Interviewer: What is the target, and where does the binder sit?

Designer: It is a phosphopantetheinyl transferase from Bradyrhizobium cosmicum. The site is an exposed strand edge, with a helix and a sheet face beside it. A 71-residue minibinder pairs its first strand with that edge and lays its helix across the sheet. Every structure and outcome here is a model's prediction, plausible but unmeasured.

Interviewer: The target sequence is: MDTGKLLFVIKEAFYKSYFPVTGTFLEFHDVSVTIDMHDQSFHAELVQLSKPSLAGYRVIQGRFGNSCGHMVAVVAMPVQQSTARR

The starting binder is: PPPLPPDAEDGGWQVPARLLADGRRVTMRLRARSADDIEVEPRFDRAPPAERRRGEAIARRLVRELIRELA

Backbone model:
């Protein structure tokens, strides 16, 4: 498993999900990723305080896997349930 | 701001997934109401059907496990 590629894939997944929701562009250092190779899990933290959170969340959990030449990373983003924000 | 899908209004999880196969990077998006209710949005790339099915199967398994941890 190429850890550098994994990190980049995770950050790209986060960035591409973040911009459509917030209208805000993220820089590479705005997100800190912690990877657990043993549990095949990670969390991504939005560390730049000047940029908005995702529905009140600054830390997002994820998992990854590699099988038969396929590297897959998934990030779970809770859908905000709000009666006031549409 | 993008329109919200109807099932997103009922809660659940948006699950972006990144697939790397044969040097090609594809972003998939999954929606999950629970570990047993997971949908994959259509993809626009030209990945071969067998590779697409394998990537989606891996993604569904990872999402199921992740949601069980978070619940």
């Amino acid at each position: 498993m190429d850890t550098g590629k994994l990190l980049f894939v995770i950050k790209e997944a986060f960035y591409k999900s973040y911009f459509p929701v917030t209208g805000t562009f993220l820089e590479f250092h705005d997100v800190s990723v912690t990877i657990d190779m043993h549990d095949q899990s990670f969390h991504a933290e939005l560390v730049q305080l000047s940029k908005p959170s995702l529905a009140g969340y600054r830390v997002i959990q994820g998992r990854f896997g590699n099988s038969c030449g396929h590297m897959v990373a998934v990030v779970a983003m809770p859908v905000q349930q709000s009666t006031a924000r549409r | 701001p993008p329109p919200l899908p109807p099932d997103a209004e009922d809660g659940g999880w948006q699950v972006p997934a990144r697939l790397l196969a044969d040097g090609r990077r594809v972003t998939m998006r999954l929606r999950a109401r629970s570990a047993d209710d997971i949908e994959v949005e259509p993809r626009f790339d030209r990945a071969p059907p067998a590779e697409r099915r394998r990537g989606e199967a891996i993604a569904r398994r990872l999402v199921r496990e992740l949601i069980r941890e978070l619940a």

Each candidate adds substitutions to the incumbent, the best binder so far. What do E9Y and P16K do?

Designer: Computed binding holds level, so the starting design stays. Binder Y9 only grazes target V79. The new lysine keeps proline's backbone hydrogen bond to target V75 and lies against target K16 and S17, for no net gain.

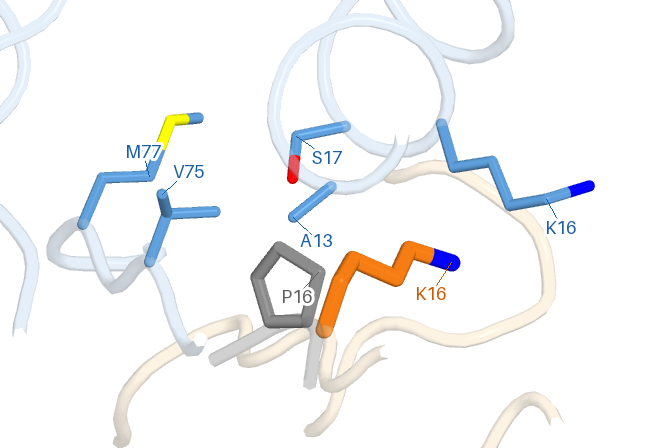
P16K near target K16, S17 and V75, with the old side chain gray, the new one orange and target residues blue. Here and below, any dashes link polar atoms that lie close in one sampled model; only those that persist from model to model count as bonds in the text.

Interviewer: And A8T, L19I and L62I?

Designer: This candidate is less likely to bind, by the model, and is dropped. It cannot be placed reliably, so there are no new contacts to explain why. In the incumbent, binder L19 meets target H70 and V72, while binder L62 spans target R63 through G65, V72 and V74.

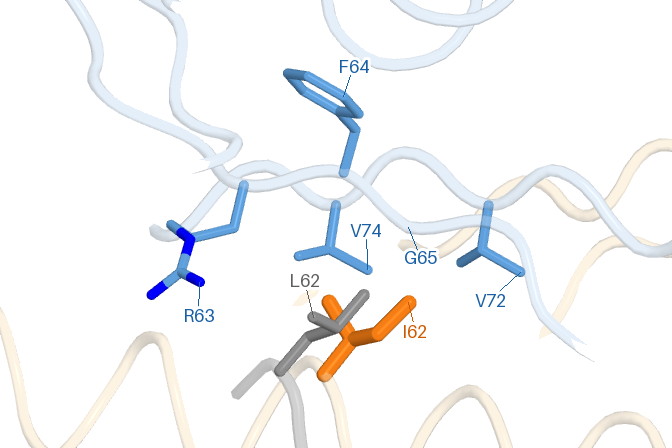
L62I with target R63, F64, G65, V72 and V74.

Interviewer: What about R18E, L20F and R25M?

Designer: Computed binding goes up, and this becomes the incumbent. Binder R18 pairs with target E12 but sits near the positive target K16; glutamate reverses that, forming a salt bridge with K16, which also gains a hydrogen bond from binder T27. Binder F20 adds contact with target K5 and V9. Binder M25 gives up a salt bridge to target E12 and rests on target F8 and V9. Less positive charge and more nonpolar cover may suit this helix, though no substitution is isolated.

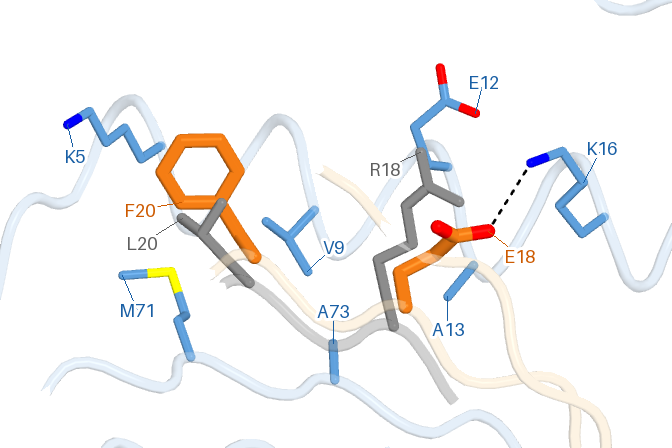
R18E and L20F with target K5, V9, E12 and K16.

Interviewer: How do L19Q and G55S fare?

Designer: The modelled interaction is about unchanged, and neither is kept. Binder Q19 retains target V72 but loses H70, while serine, like glycine, only skims both. These positions seem to tolerate polar groups.

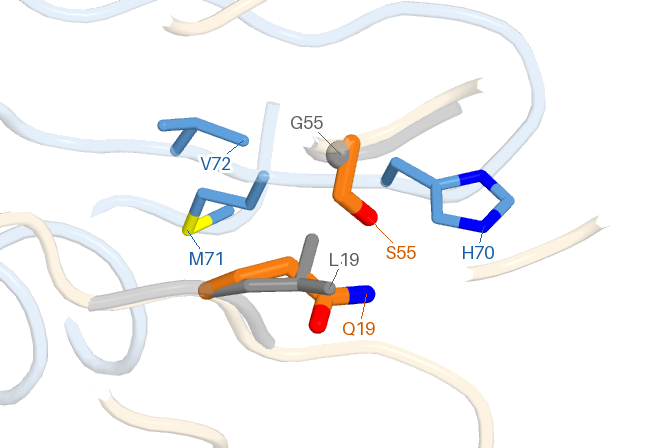
L19Q and G55S beside target H70, M71 and V72.

Interviewer: What happens with A17E, E18R and V63F?

Designer: The set is computed to be unfavorable and is discarded. Binder position 17 loses target V74, position 18 loses its bonds to target K16 and A73, and F63 meets target A76 instead of V74. The whole binder shifts, perhaps because added charge and bulk fit poorly around the nonpolar target V74.

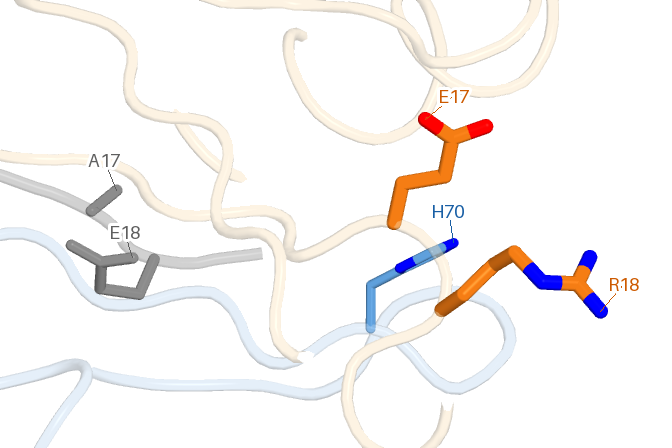
E18R and A17E with target H70, the old binder overlaid on the new pose.

Interviewer: And W13Y, V15L and G55I?

Designer: Computed binding goes down, so the incumbent stands. Binder W13 covers target A76, M77 and P78, whereas tyrosine reaches only P78. Binder L15 and I55 pick up target V74 and H70, but binder A17 and R54 lose those same partners, so the added bulk may simply displace neighbors.

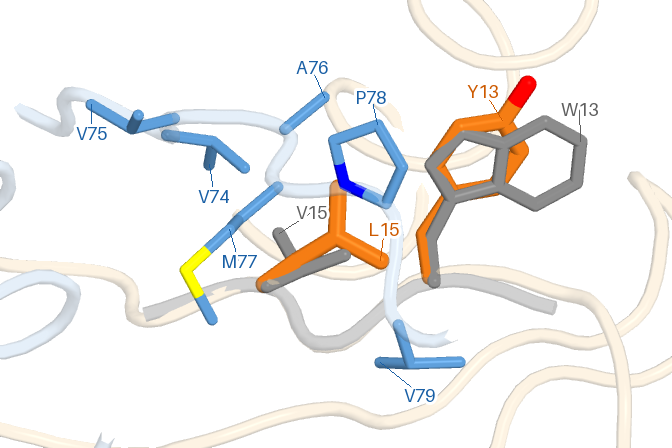
W13Y and V15L along target V74 through V79.

Interviewer: What comes of M25L with R29P?

Designer: There is no real change in predicted binding, and the pair is left behind. Leucine keeps methionine's contacts with target F8 and V9 and adds E12, so either nonpolar side chain seems to serve. Binder position 29 has no lasting target contact either way.

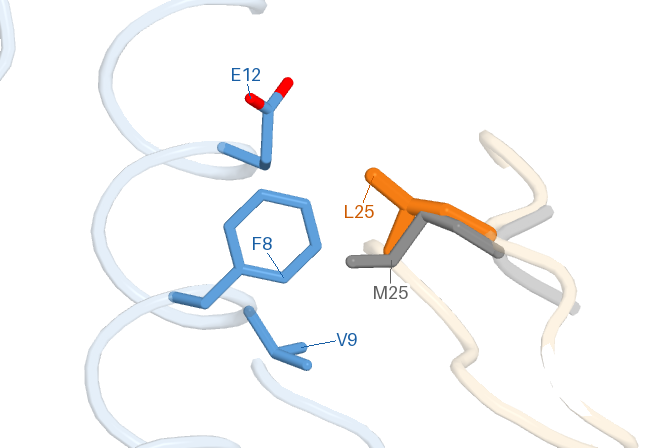
M25L with target F8, V9 and E12.

Interviewer: How about E18R with I58R?

Designer: The modelled interaction gets weaker, and the incumbent remains. Binder R18 replaces the salt bridge to target K16 with a meeting of like charges, and binder T27 loses its hydrogen bond to that lysine. Repulsion is a plausible cause. Binder R58 hydrogen bonds to target S67, but also brings charge against target V72 and may share the blame.

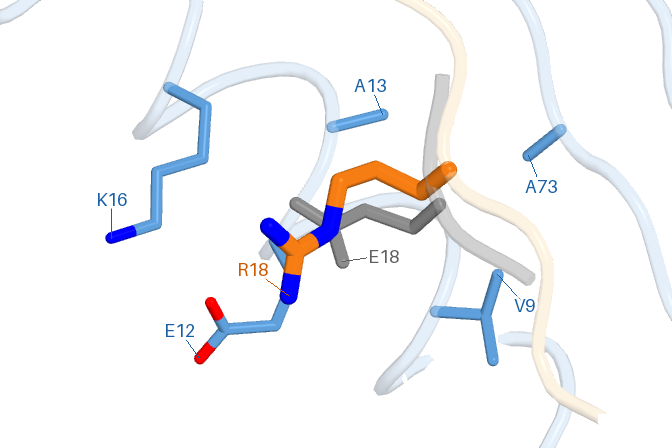
E18R among target E12, A13, K16 and A73.

Interviewer: What do D10F, W13F and F20L give?

Designer: They lower computed binding and are not kept. The binder moves, with its F10 landing on target A76 and its F13 on target V72. Binder L20 has no stable partner, and backbone hydrogen bonds to target M71, M77 and V79 disappear. The large rings of binder W13 and F20 may help hold the strand in register.

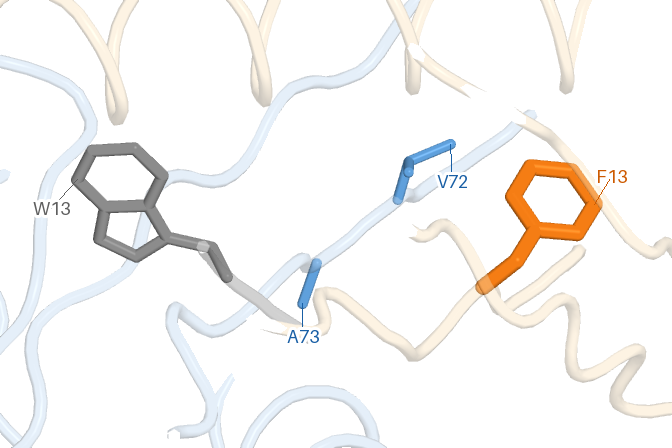
W13F with target V72 and A73, the old binder overlaid on the new pose.

Interviewer: And D7N with L62F?

Designer: By the model, this candidate is about as likely to bind as the incumbent, which stays. Binder position 7 still has no settled contact. Binder F62 keeps most of leucine's patch, exchanging target R63 for S67. The binder's opening loop gains contacts while its helix loses some, which may balance out.

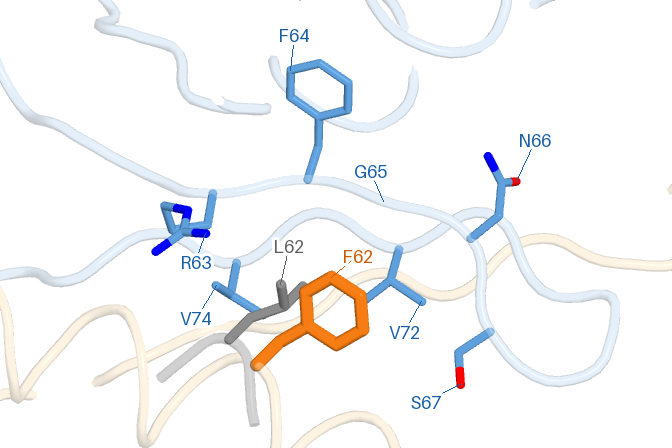
L62F over target R63 through S67, V72 and V74.

Interviewer: What about E18M and E65Q?

Designer: Computed binding stays about where it is, and neither carries forward. Binder M18 trades the salt bridge for nonpolar contact along target V9, E12, A13 and K16, while binder Q65 hydrogen bonds to target R63. The salt bridge therefore looks replaceable, and avoiding positive charge at binder position 18 may matter more.

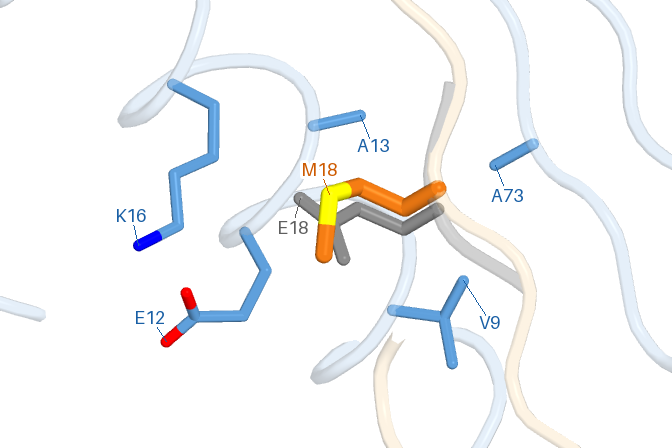
E18M with target V9, E12, A13 and K16.

Interviewer: How does A21G with L66F turn out?

Designer: The pair is computed to be unfavorable and is set aside. Glycine removes the methyl group that rests on target H70. Binder F66 loses leucine's contact with target G62, and binder L70 comes away from target Q61. The ring may fit this spot less well, but either substitution could be responsible.

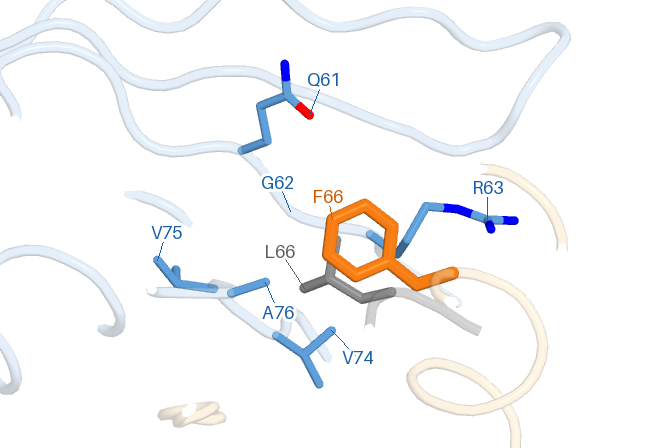
L66F near target Q61, G62, R63 and A76.

Interviewer: And P16S with E65R?

Designer: The modelled interaction gets stronger, making this the incumbent. Binder S16 keeps the backbone bond to target V75 and adds hydrogen bonds to target S17, which proline's ring cannot offer. Binder R65 forms a salt bridge with target D39, although it lies near the positive target R63. Either gain could contribute.

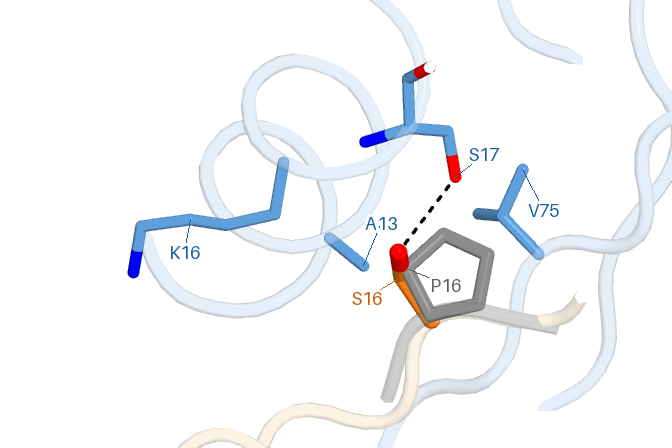
P16S with target A13, K16, S17 and V75.

Interviewer: What follows from L19V, L66F and E69Y?

Designer: Computed binding drops sharply, and all are rejected. Tyrosine removes binder E69's salt bridge to target R63, and binder R65 loses its bridge to target D39. Binder V19 adds target H70, and F66 keeps leucine's partners. Lost charge pairing may contribute, though phenylalanine at binder position 66 again accompanies a decline.

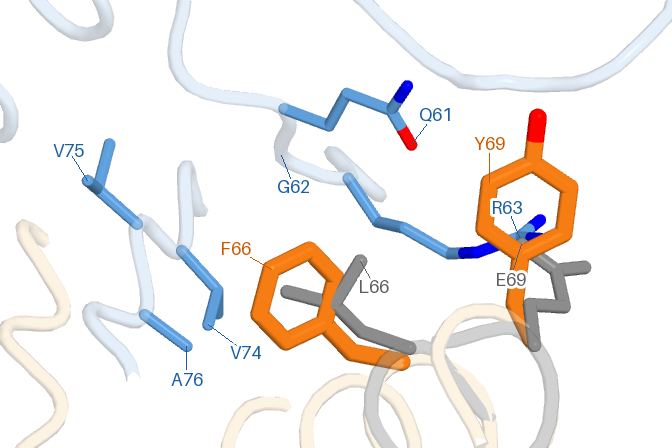
L66F and E69Y with target Q61, G62, R63 and A76.

Interviewer: How about D7P and G11E?

Designer: This candidate is more likely to bind, by the model, and takes over as incumbent. Binder P7 meets target P78, where aspartate has no stable contact, and binder E11 lies along target V79 and Q81, which glycine only brushes. Binder P1 also reaches target V59, and binder L4 meets target Y57 and P78. A stiffer loop may settle more readily. Binder R65's bridge to target D39 is lost here too, so it appears dispensable.

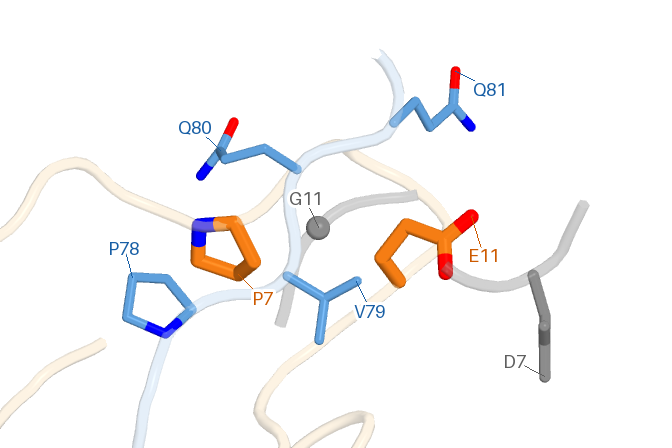
G11E and D7P along target P78 through Q81.

Interviewer: What do R29I and L70V do?

Designer: The modelled interaction gets much weaker, so the incumbent holds. The shorter valine scarcely reaches target Q61, and binder position 29 loses faint contact with target K16 and P20. The binder's opening loop also loses contacts with target Y57, P78 and Q80. The small local changes do not readily explain so large a fall.

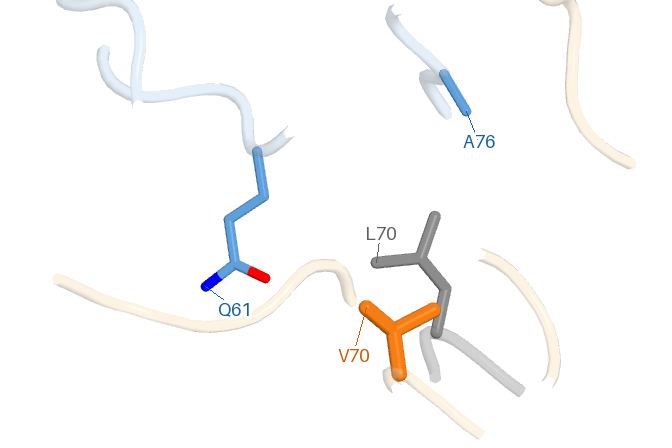
L70V with target Q61 and A76.

Interviewer: And A8H, E11M and R31L?

Designer: Together they are computed to be strongly unfavorable, and none is kept. Histidine loses alanine's backbone hydrogen bond to target V79 and its contact with Q80, while binder P6 and P7 let go of target Q80 and P78. Binder M11 lies along target P78 through Q80, and binder position 31 stays peripheral. The loop seems to rearrange, with new contacts that fail to compensate.

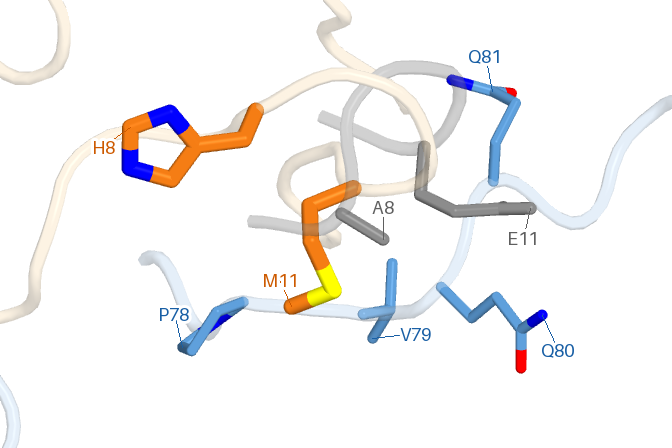
E11M and A8H with target P78 through Q81, the old binder overlaid on the new pose.

Interviewer: Which design is best overall?

Designer: The incumbent carrying D7P, G11E, P16S, R18E, L20F, R25M and E65R. Its computed binding is far above the start's, and its interface is predicted with confidence.

Its sequence is: PPPLPPPAEDEGWQVSAELFADGRMVTMRLRARSADDIEVEPRFDRAPPAERRRGEAIARRLVRRLIRELA

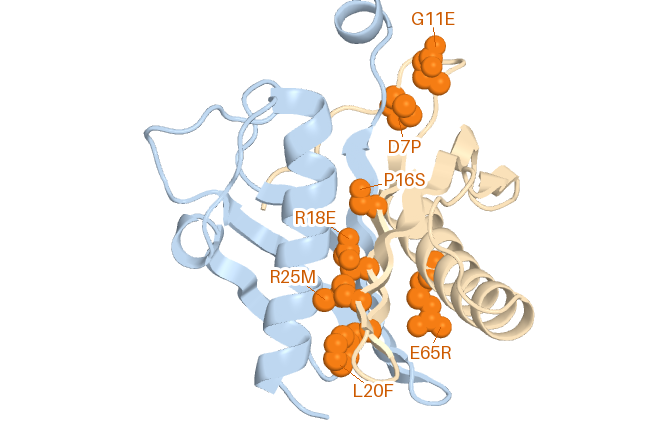
The final complex, with the target pale blue, the binder pale orange and side chains that differ from the start as orange spheres.

Interviewer: So what does this target want from a binder?

Designer: The predictions favor a strand whose backbone pairs with target M71, A73, V75, M77 and V79, with large rings at its ends: binder W13 over target A76 through P78, and binder F20 against target K5 and V9. Toward the target helix, they favor a small hydrogen bond donor at binder position 16, glutamate or methionine at 18, and methionine or leucine at 25.

Across the sheet, they favor nonpolar binder I58, L62, V63, L66 and L70, with phenylalanine tolerated at 62, and an acid at 69 for target R63. Binder P7, A8 and E11 suit the stretch from target P78 to Q81.

The substitutions come in groups, so individual preferences are inferences. On the binder, the predictions argue against arginine at 18, smaller side chains at 13, 20 and 70, phenylalanine at 66, and charge or bulk that crowds target V74.